Q: The target is the cell division protein FtsZ C-terminal domain-containing protein from Arcobacteraceae.

Target sequence: MNENIIVDDADYKTILSKGGRVERFSGSFHNNDSEESVLKPIMNDLKYAKGLLVKFTLSNEDLSLGDIEKFMIKINEITNKDAAIIFGVYYEDLKAGTFKCDILISGLPEN

Starting minibinder: MSEQEKHNLFAKMVIARIGKDVPNENNPDILRRQRRMLVQLKEDFPDLSPEVRAQVDETIAAIDKRLQ

Predicted complex (target, then binder):
């Protein structure tokens, strides 16, 4: 795995220290998917989160930082401005144009 | 938000992540990859504001100093 922006144990501690309820999101997508379609399942959680740890794993073949800009901008737009947002970027041998997204969401209000 | 504002914001997010690790990163291959990412960031977003571009350049310079 090529690692360009690494998420470490301290980053996990920062996000998990926000307390509250924790949710996880994982999915595989194409870089042409809209921000809305990718983020729809967690739109409400993003609004109330106190911490986000966002990991992008991009196809080695053809994707780069520019391909995730729209998603990070949308996440930042939805998320409370006081929330901590940490992200990482990794590369794997995935199909051209595809990426994986894994998000740890913390500090959510209790049910 | 304008396209330029989006590019500036994203670039700030990137340099915040990379710049935090540069003083302590001892693997020169990782440093070279991060440098390449920052150079590409400027090429992909030629409209970065002078302030943000300077911050990217400062991070590149910090990496270059570590690679000496």
């Amino acid at each position: 795995m090529n690692e360009n922006i690494i998420v470490d144990d301290a980053d996990y501690k920062t996000i998990l220290s926000k307390g509250g309820r924790v949710e996880r999101f994982s999915g595989s997508f194409h870089n042409n998917d809209s921000e809305e379609s990718v983020l729809k399942p967690i739109m409400n959680d993003l609004k109330y989160a106190k911490g986000l740890l966002v990991k992008f794993t991009l196809s080695n073949e053809d994707l780069s930082l520019g391909d995730i800009e729209k998603f990070m901008i949308k996440i930042n737009e939805i998320t409370n401005k006081d929330a901590a947002i940490i992200f990482g970027v990794y590369y794997e041998d995935l199909k051209a144009g595809t990426f994986k997204c894994d998000i740890l969401i913390s500090g959510l209000p209790e049910n | 938000m304008s396209e330029q504002e989006k590019h500036n914001l994203f670039a700030k997010m990137v340099i915040a992540r990379i710049g935090k690790d540069v003083p302590n990163e001892n693997n020169p291959d990782i440093l070279r990859r991060q440098r390449r990412m920052l150079v590409q960031l400027k090429e992909d977003f030629p409209d970065l504001s002078p302030e943000v571009r300077a911050q990217v350049d400062e991070t590149i310079a910090a990496i270059d100093k570590r690679l000496q």

A: Every structure and binding outcome here is computed, not measured.

Q: Against the starting binder, our first template, do the swaps His7Pro, Arg17Ile and Arg33Asn improve predicted binding?

A: No, it declines sharply, and the variant has no reliable pose. In the template, Arg17 forms a salt bridge with target Asp11 and hydrogen bonds to the target backbone at Ile6 and Phe87, which an isoleucine side chain cannot do. Proline may also distort the first helix, so no single swap can be blamed.

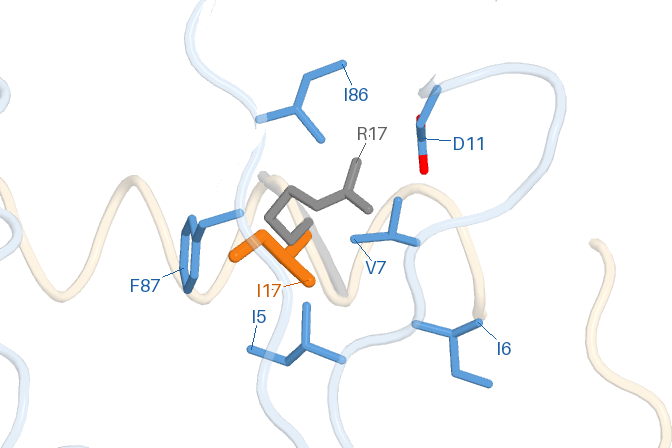
Arg17Ile overlaid on the template's pose near target Ile6, Asp11 and Phe87, with the old side chain gray, the new one orange and target residues blue. In every panel, a dashed line is a polar contact in that particular model; only those that persist from model to model count as bonds in the text.

Q: Does Asp21Gln favor or disfavor predicted binding?

A: It favors binding, and this variant becomes the template. Aspartate only grazes target Ile6, whereas glutamine rests against it and hydrogen bonds to its backbone. The longer reach and neutral amide probably suit this site.

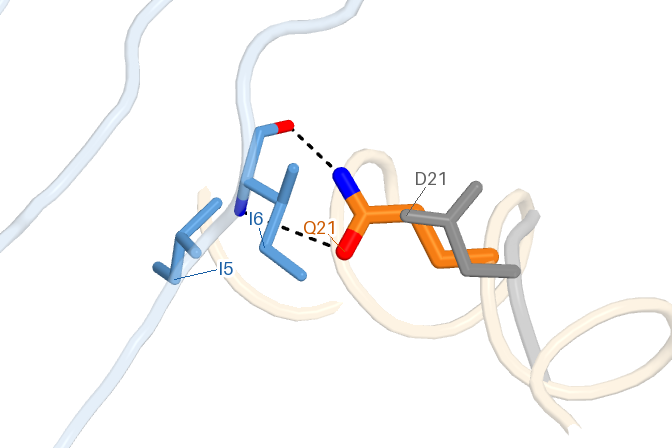
Asp21Gln beside target Ile5 and Ile6.

Q: True or false: Lys6Arg, Phe10Ser and Gln21Tyr together would favor predicted binding.

A: False; they strongly disfavor it, and no dependable pose emerges. In the template, Lys6 lies against target Ile73, Gln21 bonds to target Ile6, and Phe10 covers target Leu65, Ile68, Glu69 and Met72. Serine could hardly fill that largely hydrophobic patch, though its effect is not isolated.

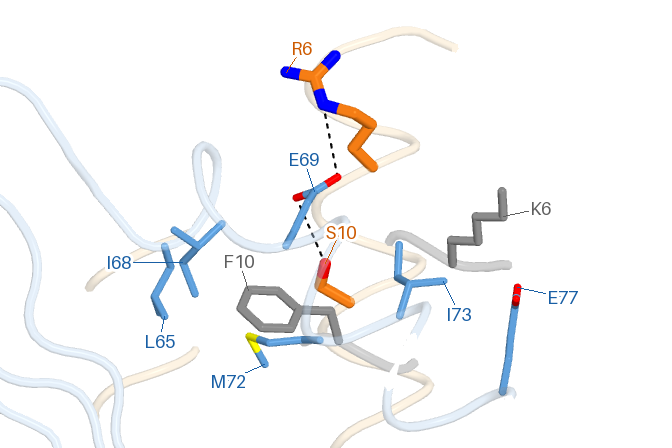
Phe10Ser and Lys6Arg near target Leu65, Ile68, Glu69, Met72 and Ile73.

Q: Is Gln21Leu predicted to bind better than the template?

A: No, worse. Leucine touches target Ile5 but gives up glutamine's packing and backbone hydrogen bond at Ile6. A purely hydrophobic contact seems a poor substitute.

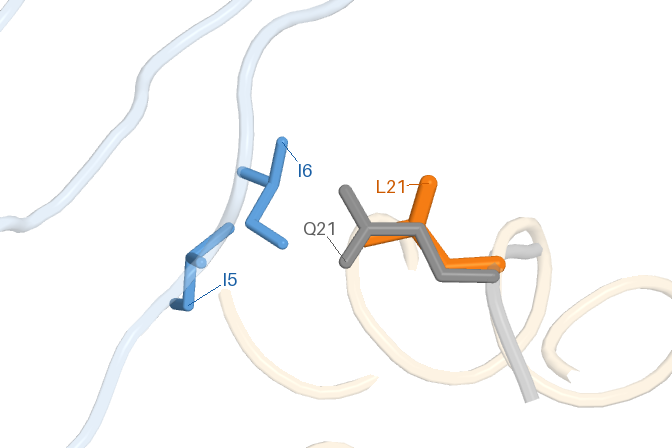
Gln21Leu beside target Ile5 and Ile6.

Q: How do Val14Thr, Arg36Asn and Met37Val affect predicted binding?

A: They leave it about level, so the template stays. Thr14 loosens contact with target Leu65 and Phe87, and Val37 keeps target Glu3 and Ile5 but loses Asn4, Leu65 and Val89. New hydrogen bonds, from binder Asn36 to target Glu3 and binder His7 to target Glu69, may compensate.

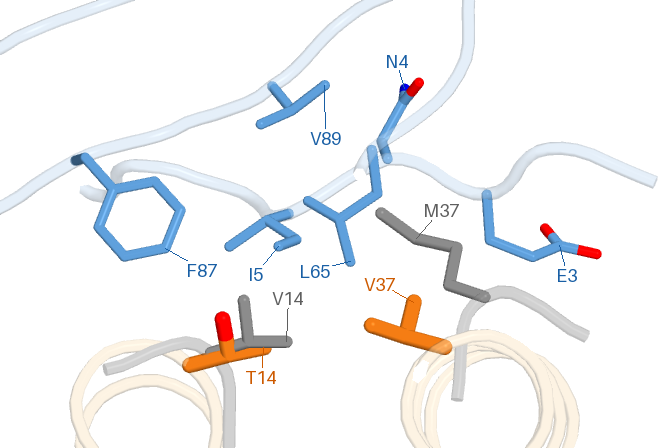
Met37Val and Val14Thr near target Glu3, Ile5, Leu65, Phe87 and Val89.

Q: True or false: Phe10Trp, Met13Tyr and Phe45Val would favor predicted binding.

A: False; they disfavor it heavily. Trp10 keeps phenylalanine's partners and adds target Phe87, while Tyr13 reaches target Ile85 and hydrogen bonds to Asn76. Val45 loses its hold on target Glu69. That loss or crowding by the larger rings could be responsible.

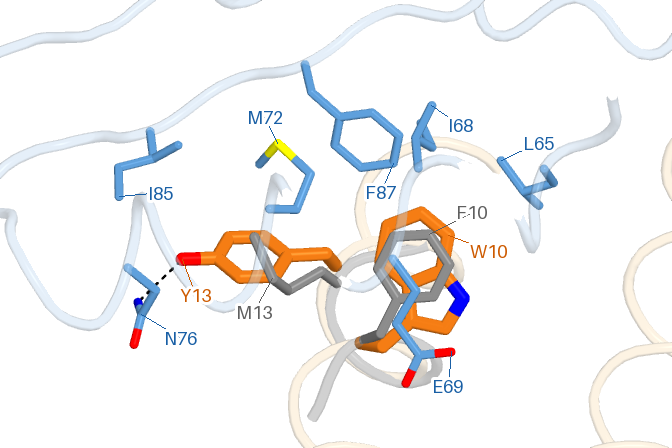
Phe10Trp and Met13Tyr near target Leu65, Met72, Asn76, Ile85 and Phe87.

Q: Does Asn24Thr improve predicted binding?

A: No, it is on a par, and the swap is not kept. Neither side chain at this binder loop position makes lasting contact with the target.

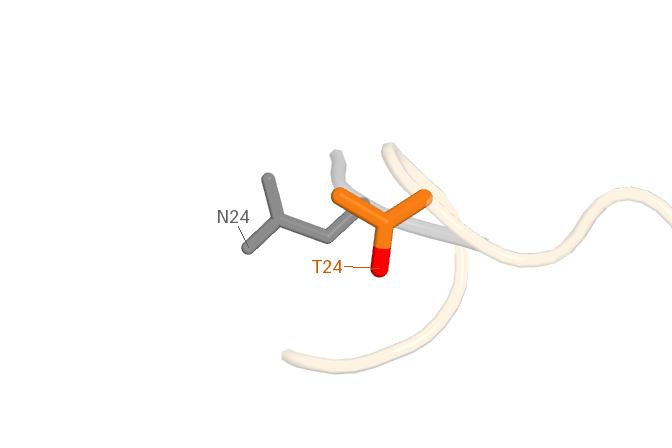
Asn24Thr, with no target residue close enough to draw.

Q: Does Lys20Phe favor or disfavor predicted binding?

A: It strongly disfavors it. Lysine can form a salt bridge with target Asp11, whereas phenylalanine finds no stable partner. Removing a positive charge near that acid probably contributes.

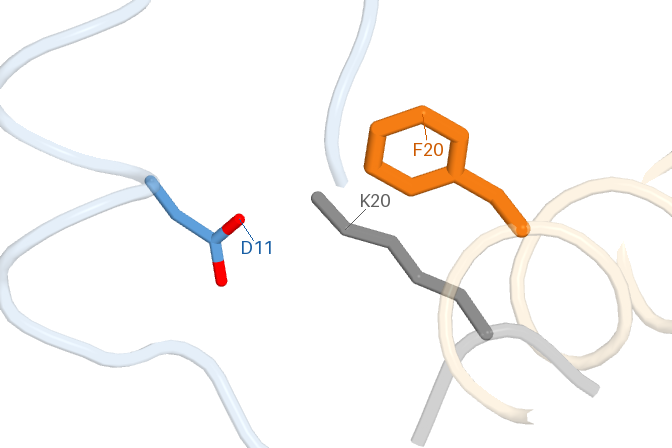
Lys20Phe near target Asp11.

Q: True or false: Met13Arg would favor predicted binding.

A: False; it greatly disfavors it. Methionine sits lightly against target Met72 and Phe87, while arginine turns to Ile85 and hydrogen bonds to Asn76. Tyr13 made that bond in another poor variant, suggesting it cannot make up for a bulkier, more polar group here.

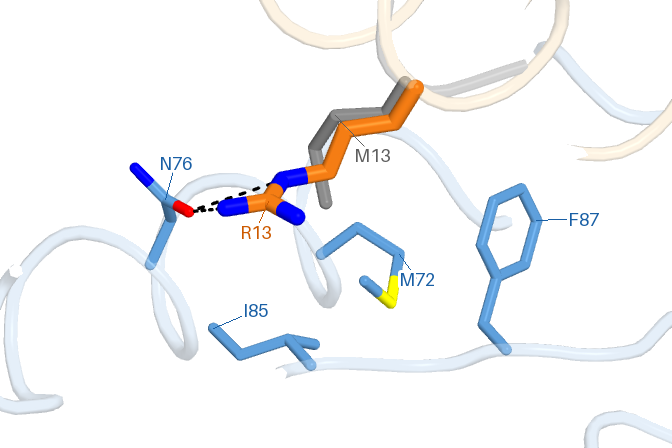
Met13Arg near target Met72, Asn76, Ile85 and Phe87.

Q: Is predicted binding stronger with Asp44Glu?

A: Yes, and this becomes the template. Aspartate, on the second helix, just brushes target Ser64 and Gly66. Glutamate hydrogen bonds to Ser64 and the Gly66 backbone. Its extra carbon apparently brings the carboxylate to the start of a target helix, where free backbone NH groups suit a negative charge.

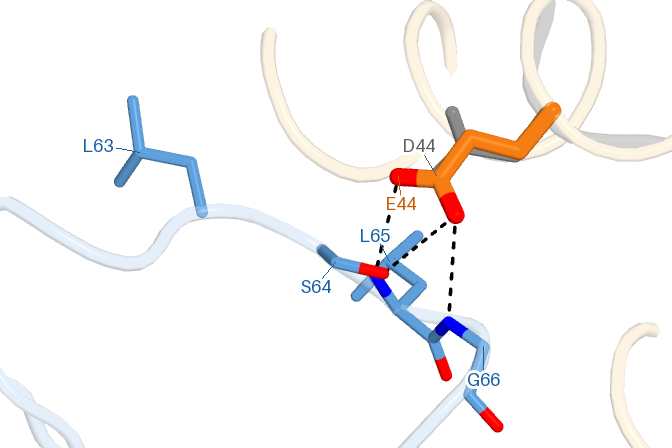
Asp44Glu beside target Ser64, Leu65 and Gly66.

Q: What does Arg17Ser do to predicted binding?

A: It weakens it greatly. Serine retains packing and a backbone hydrogen bond at target Phe87, but loses the Asp11 salt bridge, the Ile6 bond and the Ile5 contact. Arginine's length and charge appear necessary to join these sites.

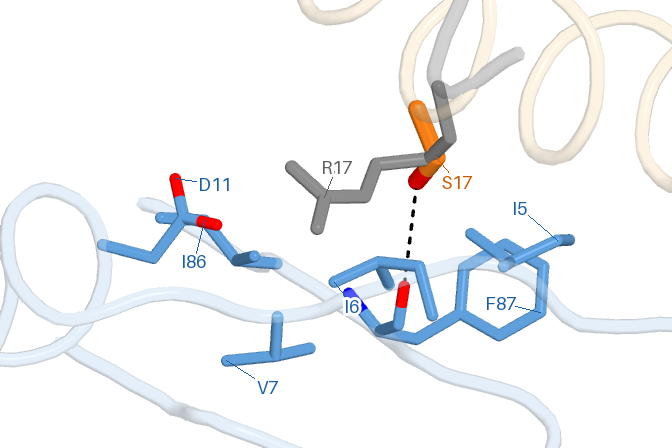
Arg17Ser near target Ile5, Ile6, Asp11 and Phe87.

Q: True or false: Val56Ile would favor predicted binding.

A: False; it disfavors it. Neither residue, on the third helix, consistently touches the target. Binder Gln21 loses its packing against target Ile6, but the contacts do not explain why.

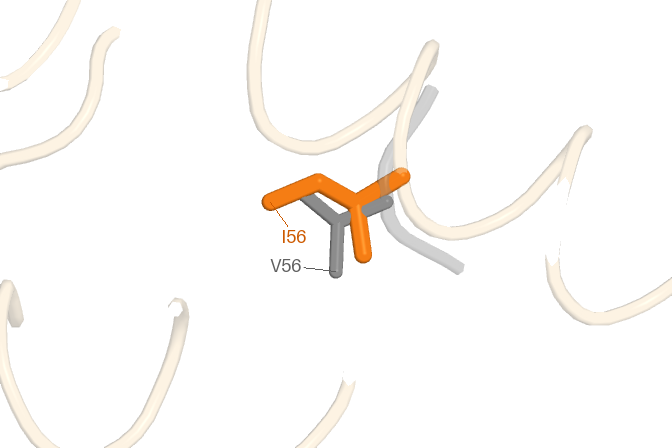
Val56Ile, with no target residue within drawing range.

Q: Does Lys20Arg improve on the template's predicted binding?

A: No, it declines. Lysine only skims target Asp11 in this template, and arginine makes no persistent contact. Since phenylalanine also fared badly, lysine seems preferred for more than charge, though so faint a contact explains little.

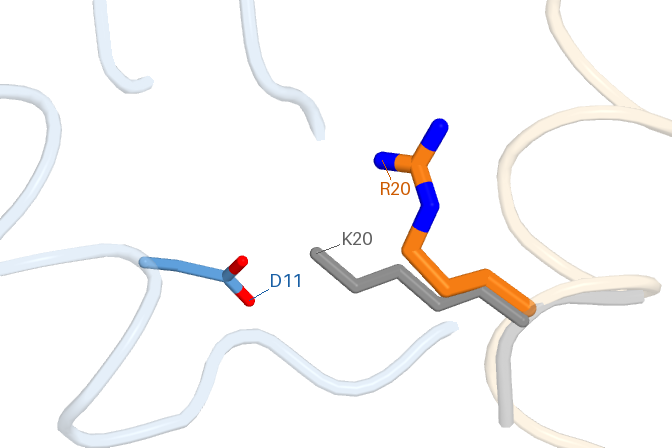
Lys20Arg near target Asp11.

Q: Does Met37Arg favor or disfavor predicted binding?

A: It strongly disfavors it. Methionine nestles among target Asn4, Ile5, Leu65 and Val89. The variant adopts a different pose, with Arg37 taking the template Arg17's partners: target Asp11 and the Ile6 and Phe87 backbones. Methionine's mostly hydrophobic site probably rejects a charge, although it tolerated valine alongside other swaps.

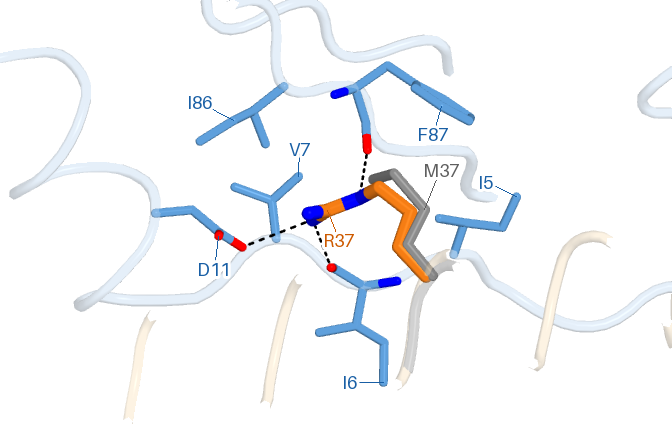
Met37Arg near target Ile6, Asp11 and Phe87, with the template laid onto the variant's pose.

Q: True or false: Gln34Phe would favor predicted binding.

A: False; it is essentially unaffected, and the template stands. Glutamine's hydrogen bond to the target Asn4 backbone gives way to ring packing on Glu3. Binder Arg33 gains a salt bridge with target Glu3 while leaving Asn2 and Asn4, so gains and losses may cancel.

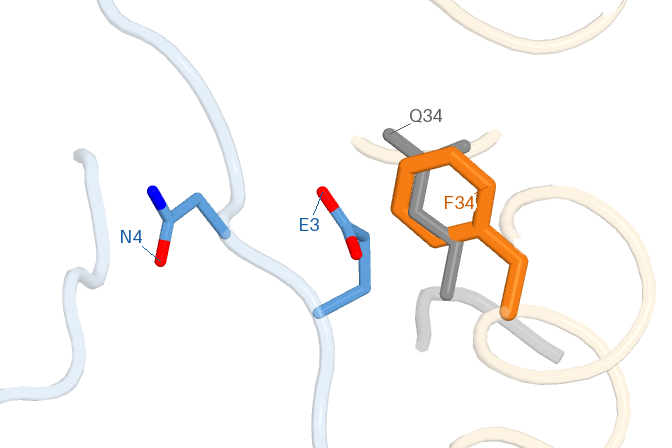
Gln34Phe beside target Glu3 and Asn4.

Q: Do Ile18Val, Ile30Leu and Arg33His improve predicted binding?

A: No, it falls. Val18 still meets target Ile5, and Leu30 keeps target Ile6 while adding Glu3 and Asn4. His33 loses arginine's hydrogen bond to the target Glu3 backbone and scarcely reaches Asn2 and Asn4. That is a plausible cause, but it is not tested alone.

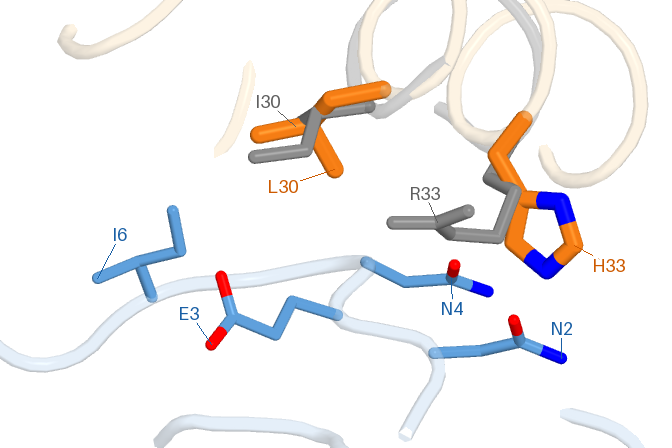
Ile30Leu and Arg33His near target Asn2, Glu3, Asn4 and Ile6.

Q: Do Lys12Gln, Glu25Gln and Gln40Lys favor or disfavor predicted binding?

A: They favor it, and all three enter the template. Position 12 stays off the target, and position 25 still only grazes target Ile6. Where Gln40 brushed target Ser64, lysine lies along Leu63 and Leu65 and hydrogen bonds to the Leu63 backbone. That is the visible gain, but the credit belongs to the set.

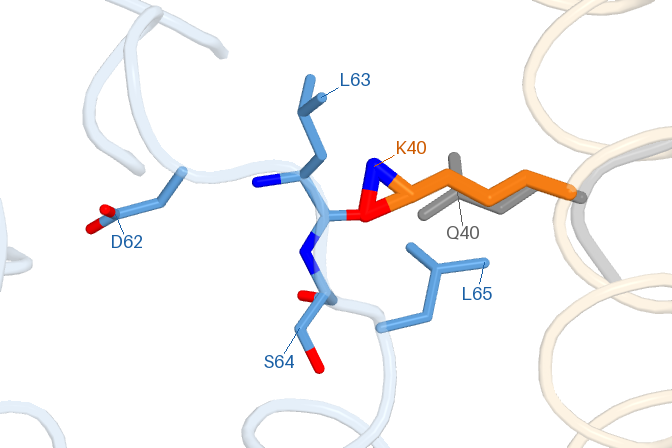
Gln40Lys beside target Leu63, Ser64 and Leu65.

Q: True or false: Ile30Gln would favor predicted binding.

A: False; it disfavors it. Glutamine keeps contact with target Ile6 and gains a hydrogen bond to the Glu3 backbone, but binder Arg33 loses its own bond there. The two may compete, making the new bond merely an exchange.

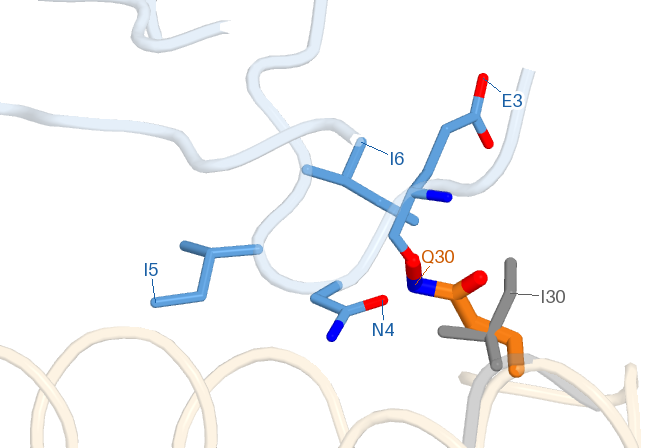
Ile30Gln near target Glu3, Asn4 and Ile6.

Q: Which design is best overall?

A: The one carrying Lys12Gln, Asp21Gln, Glu25Gln, Gln40Lys and Asp44Glu. It is predicted to bind far better than the start, with a confidently modelled interface.

Its sequence: MSEQEKHNLFAQMVIARIGKQVPNQNNPDILRRQRRMLVKLKEEFPDLSPEVRAQVDETIAAIDKRLQ

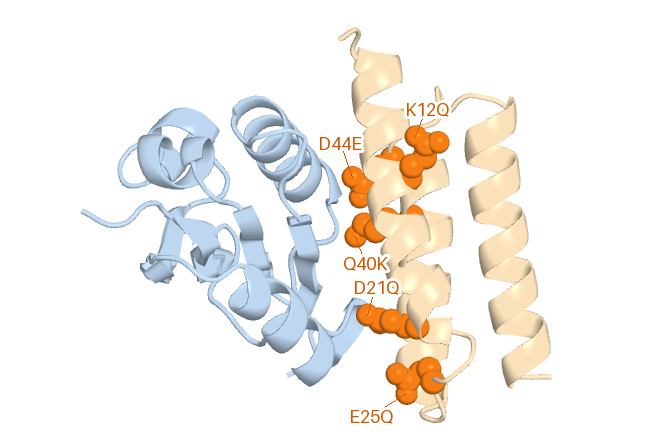
The final complex, with the target pale blue, the binder pale orange and side chains that differ from the start as orange spheres.

Q: What does this target want from a binder?

A: The predictions favor a hydrophobic center with well-placed polar groups around it. Binder Phe10, Met13 and Met37 cover the target surface that includes Ile5, Leu65, Ile68, Met72, Phe87 and Val89. Binder position 17 needs arginine's reach to target Asp11 and the nearby backbone, with lysine preferred at 20.

At the edges, the predictions favor side chains long enough to bond to the target's backbone: Gln21 to Ile6, and Glu44 to Gly66. Binder Arg33 and Lys40 do likewise at target Glu3 and Leu63, though neither is tested alone, and isoleucine suits position 30.

They disfavor arginine at binder positions 13 and 37, shortening Arg17, and hydrophobic replacements for Lys20 or Gln21. A new hydrogen bond offers little predicted benefit when it displaces another or puts a charge on a hydrophobic patch.